The starting design was a nanobody, modelled with its CDR loops and part of its framework against a largely hydrophobic face of the target, an NTR domain-containing protein from Euteleostomi.

The target sequence: MFPSPVLAGTVITTVTRGGSLHATVSIINIYKEGNLAIQQAGKNMSAKVIVVCKQCPLLRRGLNYIIMGQVGEDGRGKIMPNSFIMMFKTKNQKLLNVLKNKQC

The starting nanobody: EVQLVESGGGLVQPGRSLTLSCAASGFTVKDSFMGWYRQAPGKQRELVAAIFLELINYADSVKGRFTISRDNAKNSIYLQMNSLRPEDTALYYCARVDDDKEDGGSFYWGQGTQVTVSS

Predicted complex (target, then binder):
Amino acid sequence: MFPSPVLAGTVITTVTRGGSLHATVSIINIYKEGNLAIQQAGKNMSAKVIVVCKQCPLLRRGLNYIIMGQVGEDGRGKIMPNSFIMMFKTKNQKLLNVLKNKQC
Amino acid sequence: EVQLVESGGGLVQPGRSLTLSCAASGFTVKDSFMGWYRQAPGKQRELVAAIFLELINYADSVKGRFTISRDNAKNSIYLQMNSLRPEDTALYYCARVDDDKEDGGSFYWGQGTQVTVSS
């Protein structure tokens, strides 16, 4: 089983497809990439994330999250019932520095 | 080293309240990622509530009924569970989510405390 990615990002789009929520997340910081596929267009980085069950933590469009999930075989992030997700507001962005320091 | 000790579980009737406690040692809860998880028979362990600094998050199924809190002086976190329902029956775990290790983050778990909601 691959290590979980640890990232902070903003949910840009969500689409329900086949009963699963598919999200595109604009990346603010990557703390642990694992095998997560990162898409880059200029200075913008993003990742695809799928929420695979109804009991999973949900991602809502326009909100900021710290995500500790899993990476699927196709490089998409995968949110499971045991995933750790924490919403934060833009005024809390300095908290991301605390997370960087814990990585050191 | 790191220890997490849950307490406060029990058998209660629907609509009643319980408070779970988690005493931590070997690290400081103040600036750690902490959470309550639960596991019902036949289901995967799921996040119930999480706290990090001033940030708090809840599972949709418990919003408005459960409250997580932290007491830094006692190095403890709590889960106030109000309006309990039979579907809240589960083994409740206190967890520290720590991402300092290269192996993709480690969860430190307590032994769990059983909550049973039934008539």

Nothing was measured in a lab: every structure was predicted, and every effect was judged from the computed interface. Residue numbers run sequentially along each chain and follow no antibody scheme.

The nanobody's Phe33 lay against the target's strands, while its CDR2 reached from target Met86 to the helix bearing Leu95 and Val98. Its framework met the target loop at Pro81 and Asn82. Each round edited the best design so far, the parent sequence.

Round one, p.Phe52Leu, replaced a CDR2 ring that rested on target Met86 and Val98. It was predicted to destabilize the complex and was dropped. The variant could not be placed reliably; perhaps leucine filled too little of this hydrophobic patch.

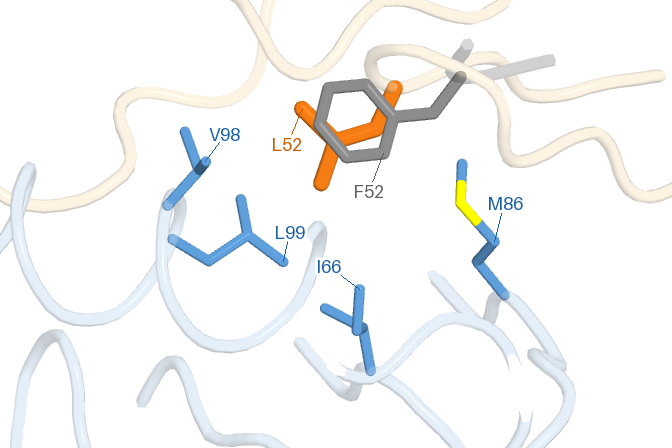
Here is p.Phe52Leu, with the old side chain gray, the new one orange, and target Ile66, Met86, Val98 and Leu99 blue. Throughout, dashed lines are the polar contacts of just the one model drawn; the text follows the consensus of the predictions, so the two can differ.

Next came p.Asn57His, at a CDR2 residue that touched target Met86 and hydrogen-bonded to the backbone of target Ile85. Predicted stability was about the same, so the parent sequence stayed. Histidine lay against both residues without that bond, and its packing may have offset this and some losses elsewhere.

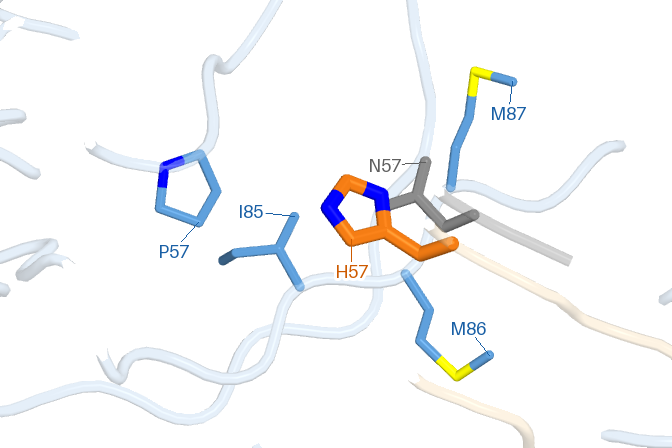
The edit p.Asn57His beside target Ile85, Met86 and Met87.

In round three, p.Lys101Gln removed a CDR3 charge that only grazed target Lys32. The complex was predicted to be essentially unaffected, and lysine stayed. Glutamine was just as peripheral, which probably explained the indifference.

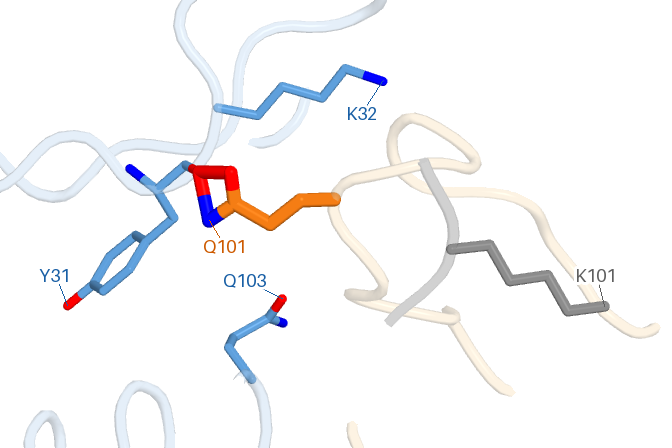
An overlay of p.Lys101Gln near target Tyr31, Lys32 and Gln103.

Round four, p.Gly104Glu, put an acid where CDR3 skimmed target Ser4 and Lys32. The prediction was a destabilized complex, and the edit was discarded. No trustworthy arrangement emerged, but the loop may have needed glycine's small size or flexibility.

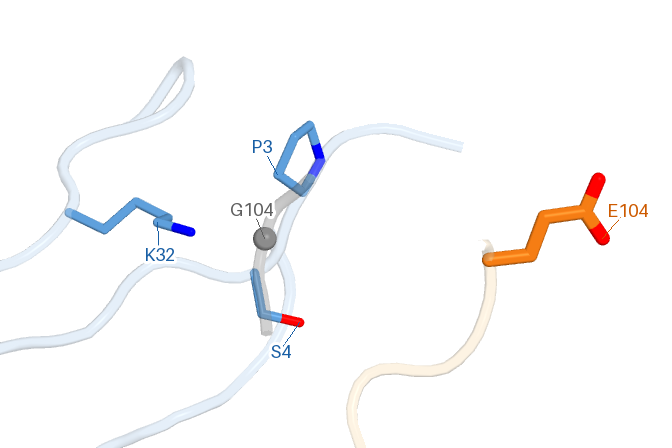
The edit p.Gly104Glu, laid onto the parent's pose, near target Pro3, Ser4 and Lys32.

Round five, p.Leu55Tyr/p.Gly104Tyr, changed that glycine along with a CDR2 leucine nestled among target Met86, Phe88, Asn92 and Leu95. Together they were predicted to destabilize the complex, and neither was kept. The binder's placement became uncertain, and either bulky ring could have been responsible.

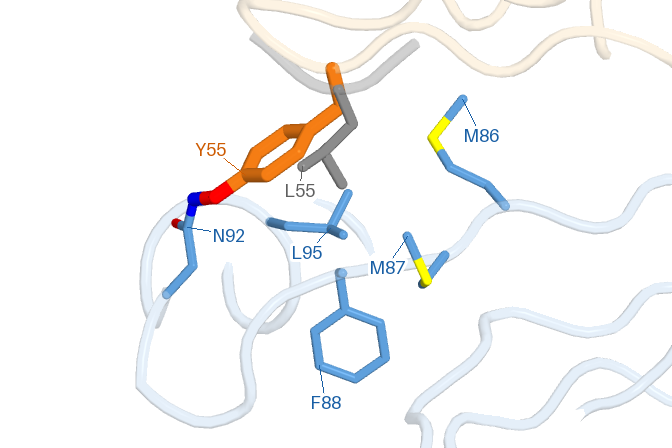
The edit p.Leu55Tyr among target Met86, Phe88, Asn92 and Leu95.

In round six, p.Ile51Phe enlarged a CDR2 residue in marginal contact with target Met86. Destabilization was predicted, so isoleucine remained. There were no dependable contacts to explain it, though a ring might have disturbed the nanobody's own packing.

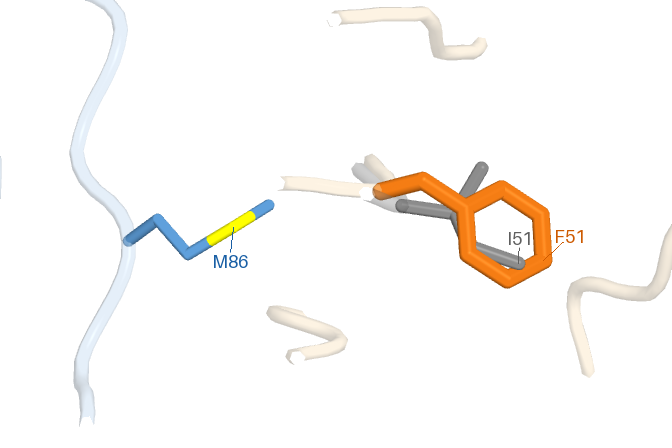
The edit p.Ile51Phe, laid onto the parent's pose, near target Met86.

Round seven, p.Leu55Trp, returned to the leucine between target Phe88 and Leu95. It was predicted to destabilize the complex and was set aside. As with tyrosine, no clear binding mode appeared, suggesting a niche too tight for large aromatics.

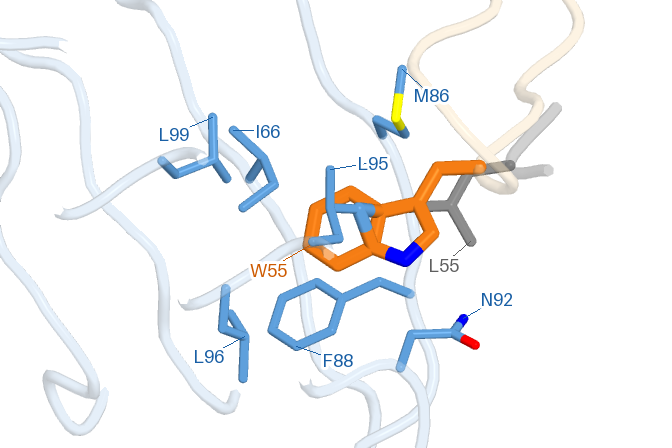
The edit p.Leu55Trp among target Met86, Phe88, Asn92 and Leu95.

Round eight, p.Glu102Gly, removed a CDR3 side chain at the fringe of target Lys32. This was predicted to stabilize the complex, and the variant became the parent sequence. Glycine merely brushed target Met1 and Lys32, so direct contacts explained little; a freer backbone may have let the loop settle.

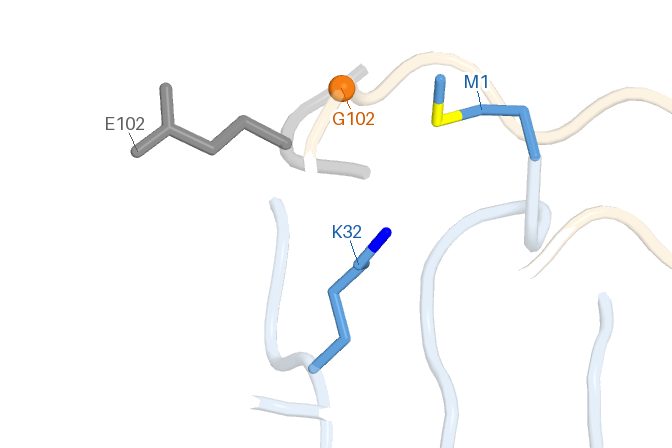
The edit p.Glu102Gly near target Met1 and Lys32.

In round nine, p.Phe52Leu/p.Gly105Tyr changed the ring on target Met86 and a CDR3 glycine with no consistent partner. The pair was predicted to destabilize the complex greatly and was dropped. The model could not settle on a placement. Leucine had already been unfavorable alone, and tyrosine may have added strain, though its share was not isolated.

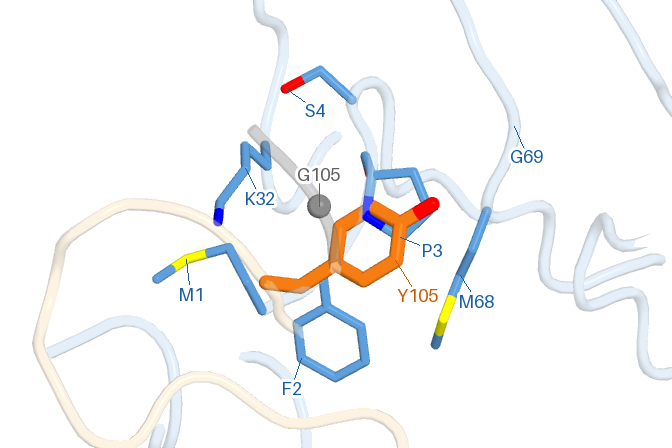
The edit p.Gly105Tyr, laid onto the parent's pose, near target Pro3, Ser4, Lys32 and Met68.

Round ten, p.Asp99Leu, replaced a CDR3 acid that had originally paired with target Lys32 but now leaned on target Phe2. Predicted stability hardly moved, and the parent sequence stood. Leucine reached target Val6, a gain perhaps cancelled by losses that included binder Asp31's backbone hydrogen bond to target Lys102.

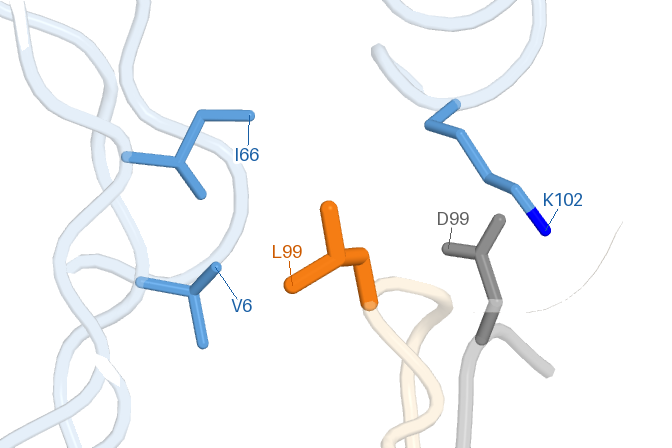
An overlay of p.Asp99Leu near target Val6, Ile66 and Lys102.

Round eleven, p.Asp98Gln/p.Asp99Lys, changed the same acid and its neighbor, which hydrogen-bonded to the backbone of target Met1. The prediction was neutral, and neither edit was retained. Gln98 made no lasting contact, while Lys99 lay along target Leu99 and Cys104. Apparently neither negative charge was essential.

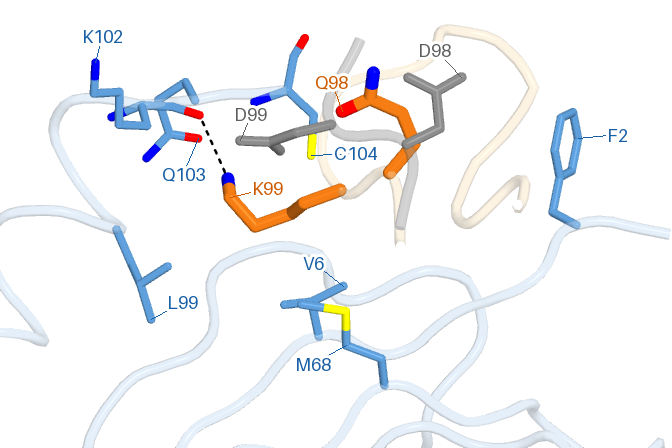
The edits p.Asp98Gln/p.Asp99Lys with target Phe2, Leu99 and Cys104.

In round twelve, p.Phe52Asn swapped the ring on target Met86 for a small amide. Strong destabilization was predicted, and phenylalanine stayed. The variant had no reliable pose. Taken with leucine's result, this suggested that the site favored a large hydrophobic surface.

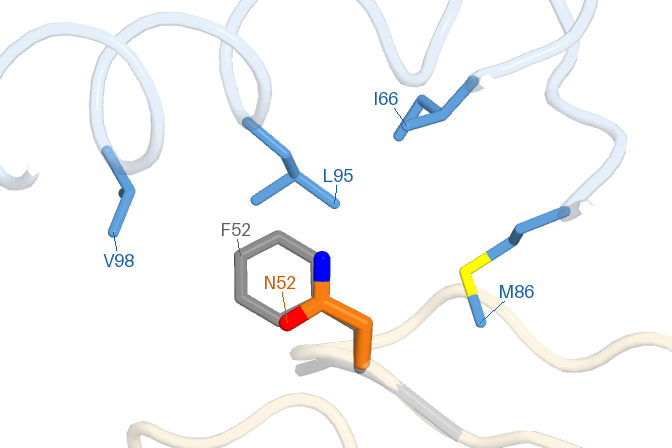
The edit p.Phe52Asn, laid onto the parent's pose, near target Ile66, Met86, Leu95 and Val98.

Round thirteen, p.Phe33Trp, enlarged the CDR1 ring lying against target Phe2, Met68, Phe84 and Leu99. It was predicted to destabilize the complex severely and was discarded. The binder's position was unresolved, plausibly because the indole crowded the middle of the interface.

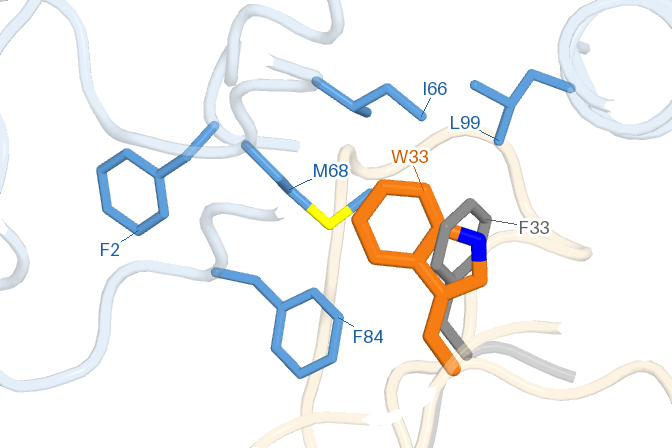
The edit p.Phe33Trp among target Phe2, Ile66, Met68, Phe84 and Leu99.

Round fourteen, p.Phe33Leu/p.Asp99Ile, changed that same ring and the acid on target Phe2. The pair was predicted to stabilize the complex greatly, and both edits entered the parent sequence. The binder shifted, with Leu33 meeting target Ile66, Phe84 and Leu99. Its Ile99 touched target Val6, Leu99 and Gln103, making a backbone hydrogen bond to the last. Binder Phe52 gained target Leu95 and Leu99, and binder Tyr37 bonded to the backbone of target Ser83, although some polar contacts elsewhere were lost. The aliphatic side chains probably allowed a closer fit, but neither edit was tried alone, so the credit belonged to the pair.

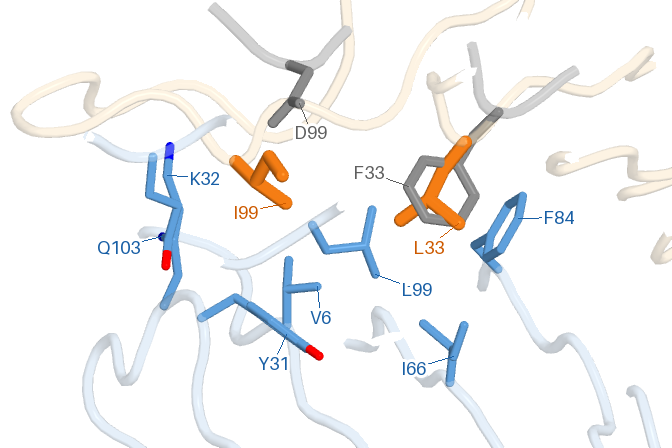
The edits p.Phe33Leu/p.Asp99Ile with target Val6, Ile66, Phe84, Leu99 and Gln103.

In round fifteen, p.Asp100Glu lengthened a CDR3 acid that scarcely reached target Lys32. A stabilized complex was predicted, and the edit was carried forward. Glutamate lay against target Lys102, and binder Asp31 regained its backbone hydrogen bond to that lysine. The extra methylene likely brought the acid nearer a positive partner.

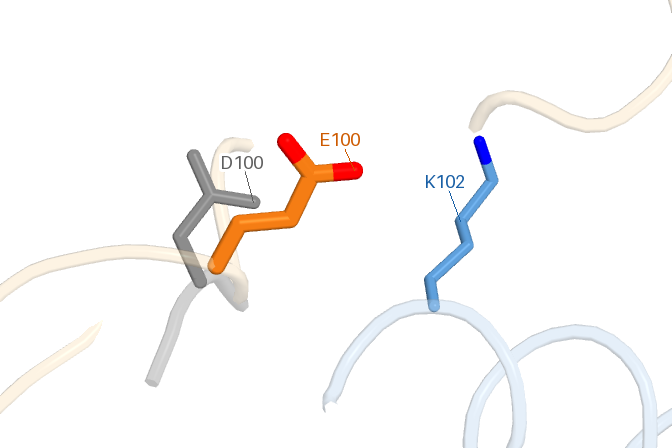
The edit p.Asp100Glu beside target Lys102.

Round sixteen, p.Ser32Arg, altered a CDR1 serine lightly touching target Lys102. The complex was predicted to be sharply destabilized, so serine stayed. Arginine pressed against the lysine, and binder Leu33 lost target Ile66 while CDR3 lost contacts with target Pro3 and Ser4. Repulsion between like charges was a likely cause.

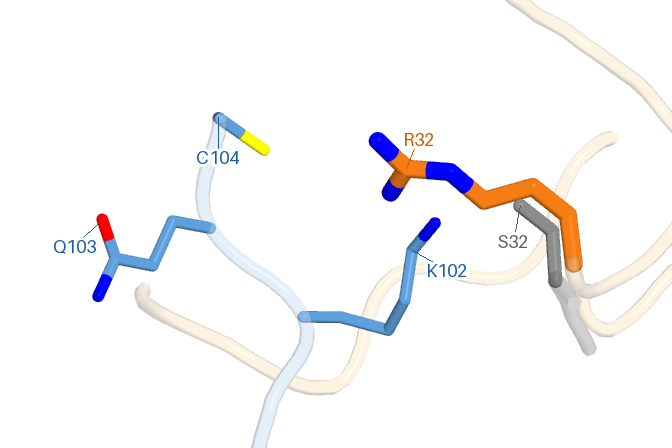
The edit p.Ser32Arg beside target Lys102, Gln103 and Cys104.

In round seventeen, p.Phe107Asn removed a CDR3 ring seated on target Met68 and Phe84. A large destabilization was predicted, and the edit was dropped. Asparagine held no steady contact. New hydrogen bonds appeared elsewhere, but apparently could not make up for the lost hydrophobic packing.

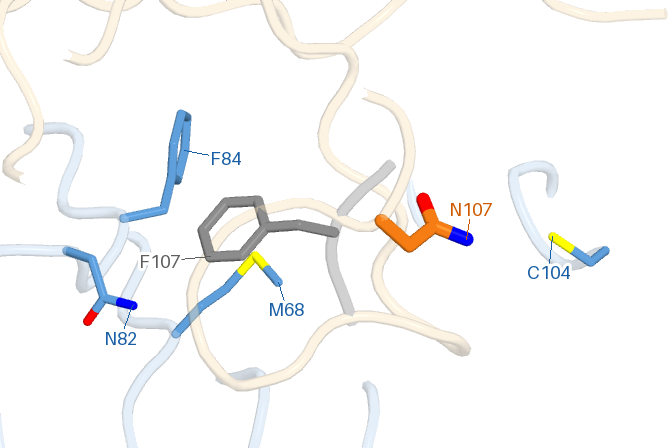
The edit p.Phe107Asn near target Met68, Asn82 and Phe84.

Round eighteen, p.Asp103Gln, replaced a CDR3 acid resting on target Pro3. It was predicted to destabilize the complex and was not kept. The new residue made a backbone hydrogen bond to target Lys32, but binder Gly102 lost its own, and binder Asp31 and Glu100 each lost a contact with target Lys102. The loop seemed to have rearranged at a net cost.

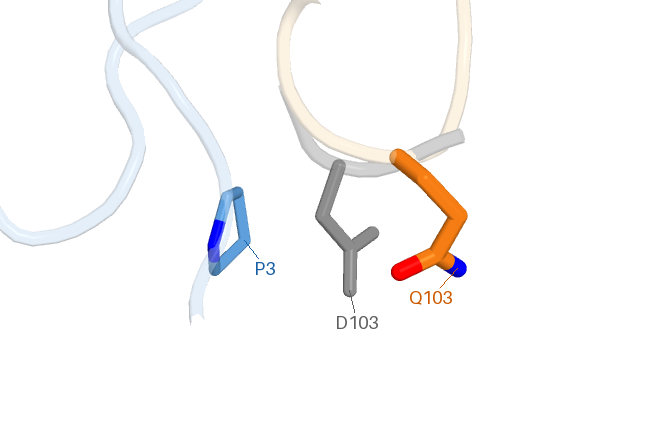
The edit p.Asp103Gln beside target Pro3.

The best design overall carried p.Phe33Leu/p.Asp99Ile/p.Asp100Glu/p.Glu102Gly. Its interface was modelled with confidence, and its complex was predicted to be far more stable than the starting one.

Its sequence: EVQLVESGGGLVQPGRSLTLSCAASGFTVKDSLMGWYRQAPGKQRELVAAIFLELINYADSVKGRFTISRDNAKNSIYLQMNSLRPEDTALYYCARVDIEKGDGGSFYWGQGTQVTVSS

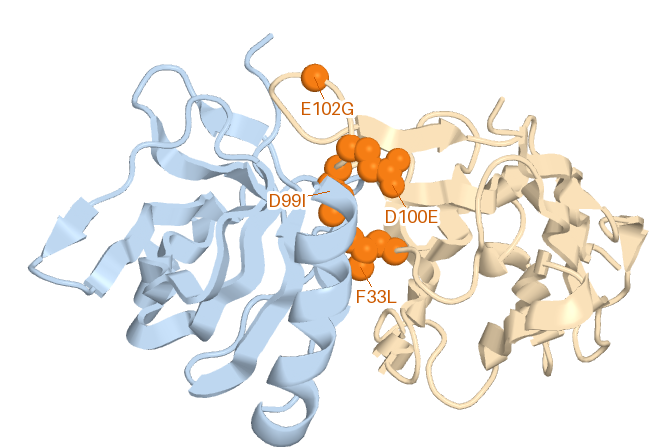
The whole final complex, with the target pale blue, the binder pale orange, and side chains that differ from the start as orange spheres.

Against this target, the predictions favored well-fitted hydrophobic cover of the strand residues Ile66, Met68, Phe84 and Met86 and of the adjoining helix. On the binder, that meant phenylalanine at 52 and 107, leucine at 55, and Leu33 together with Ile99. At the rim, they favored glutamate at binder position 100 beside target Lys102, and a CDR3 with Gly102, Asp103 and Gly104, while the framework's hydrogen bonds to target Pro81 through Ser83 held the other edge. They disfavored larger aromatics at binder positions 33, 51 and 55, small polar replacements for the rings at 52 and 107, and a bulky positive residue at 32, facing the target's lysine.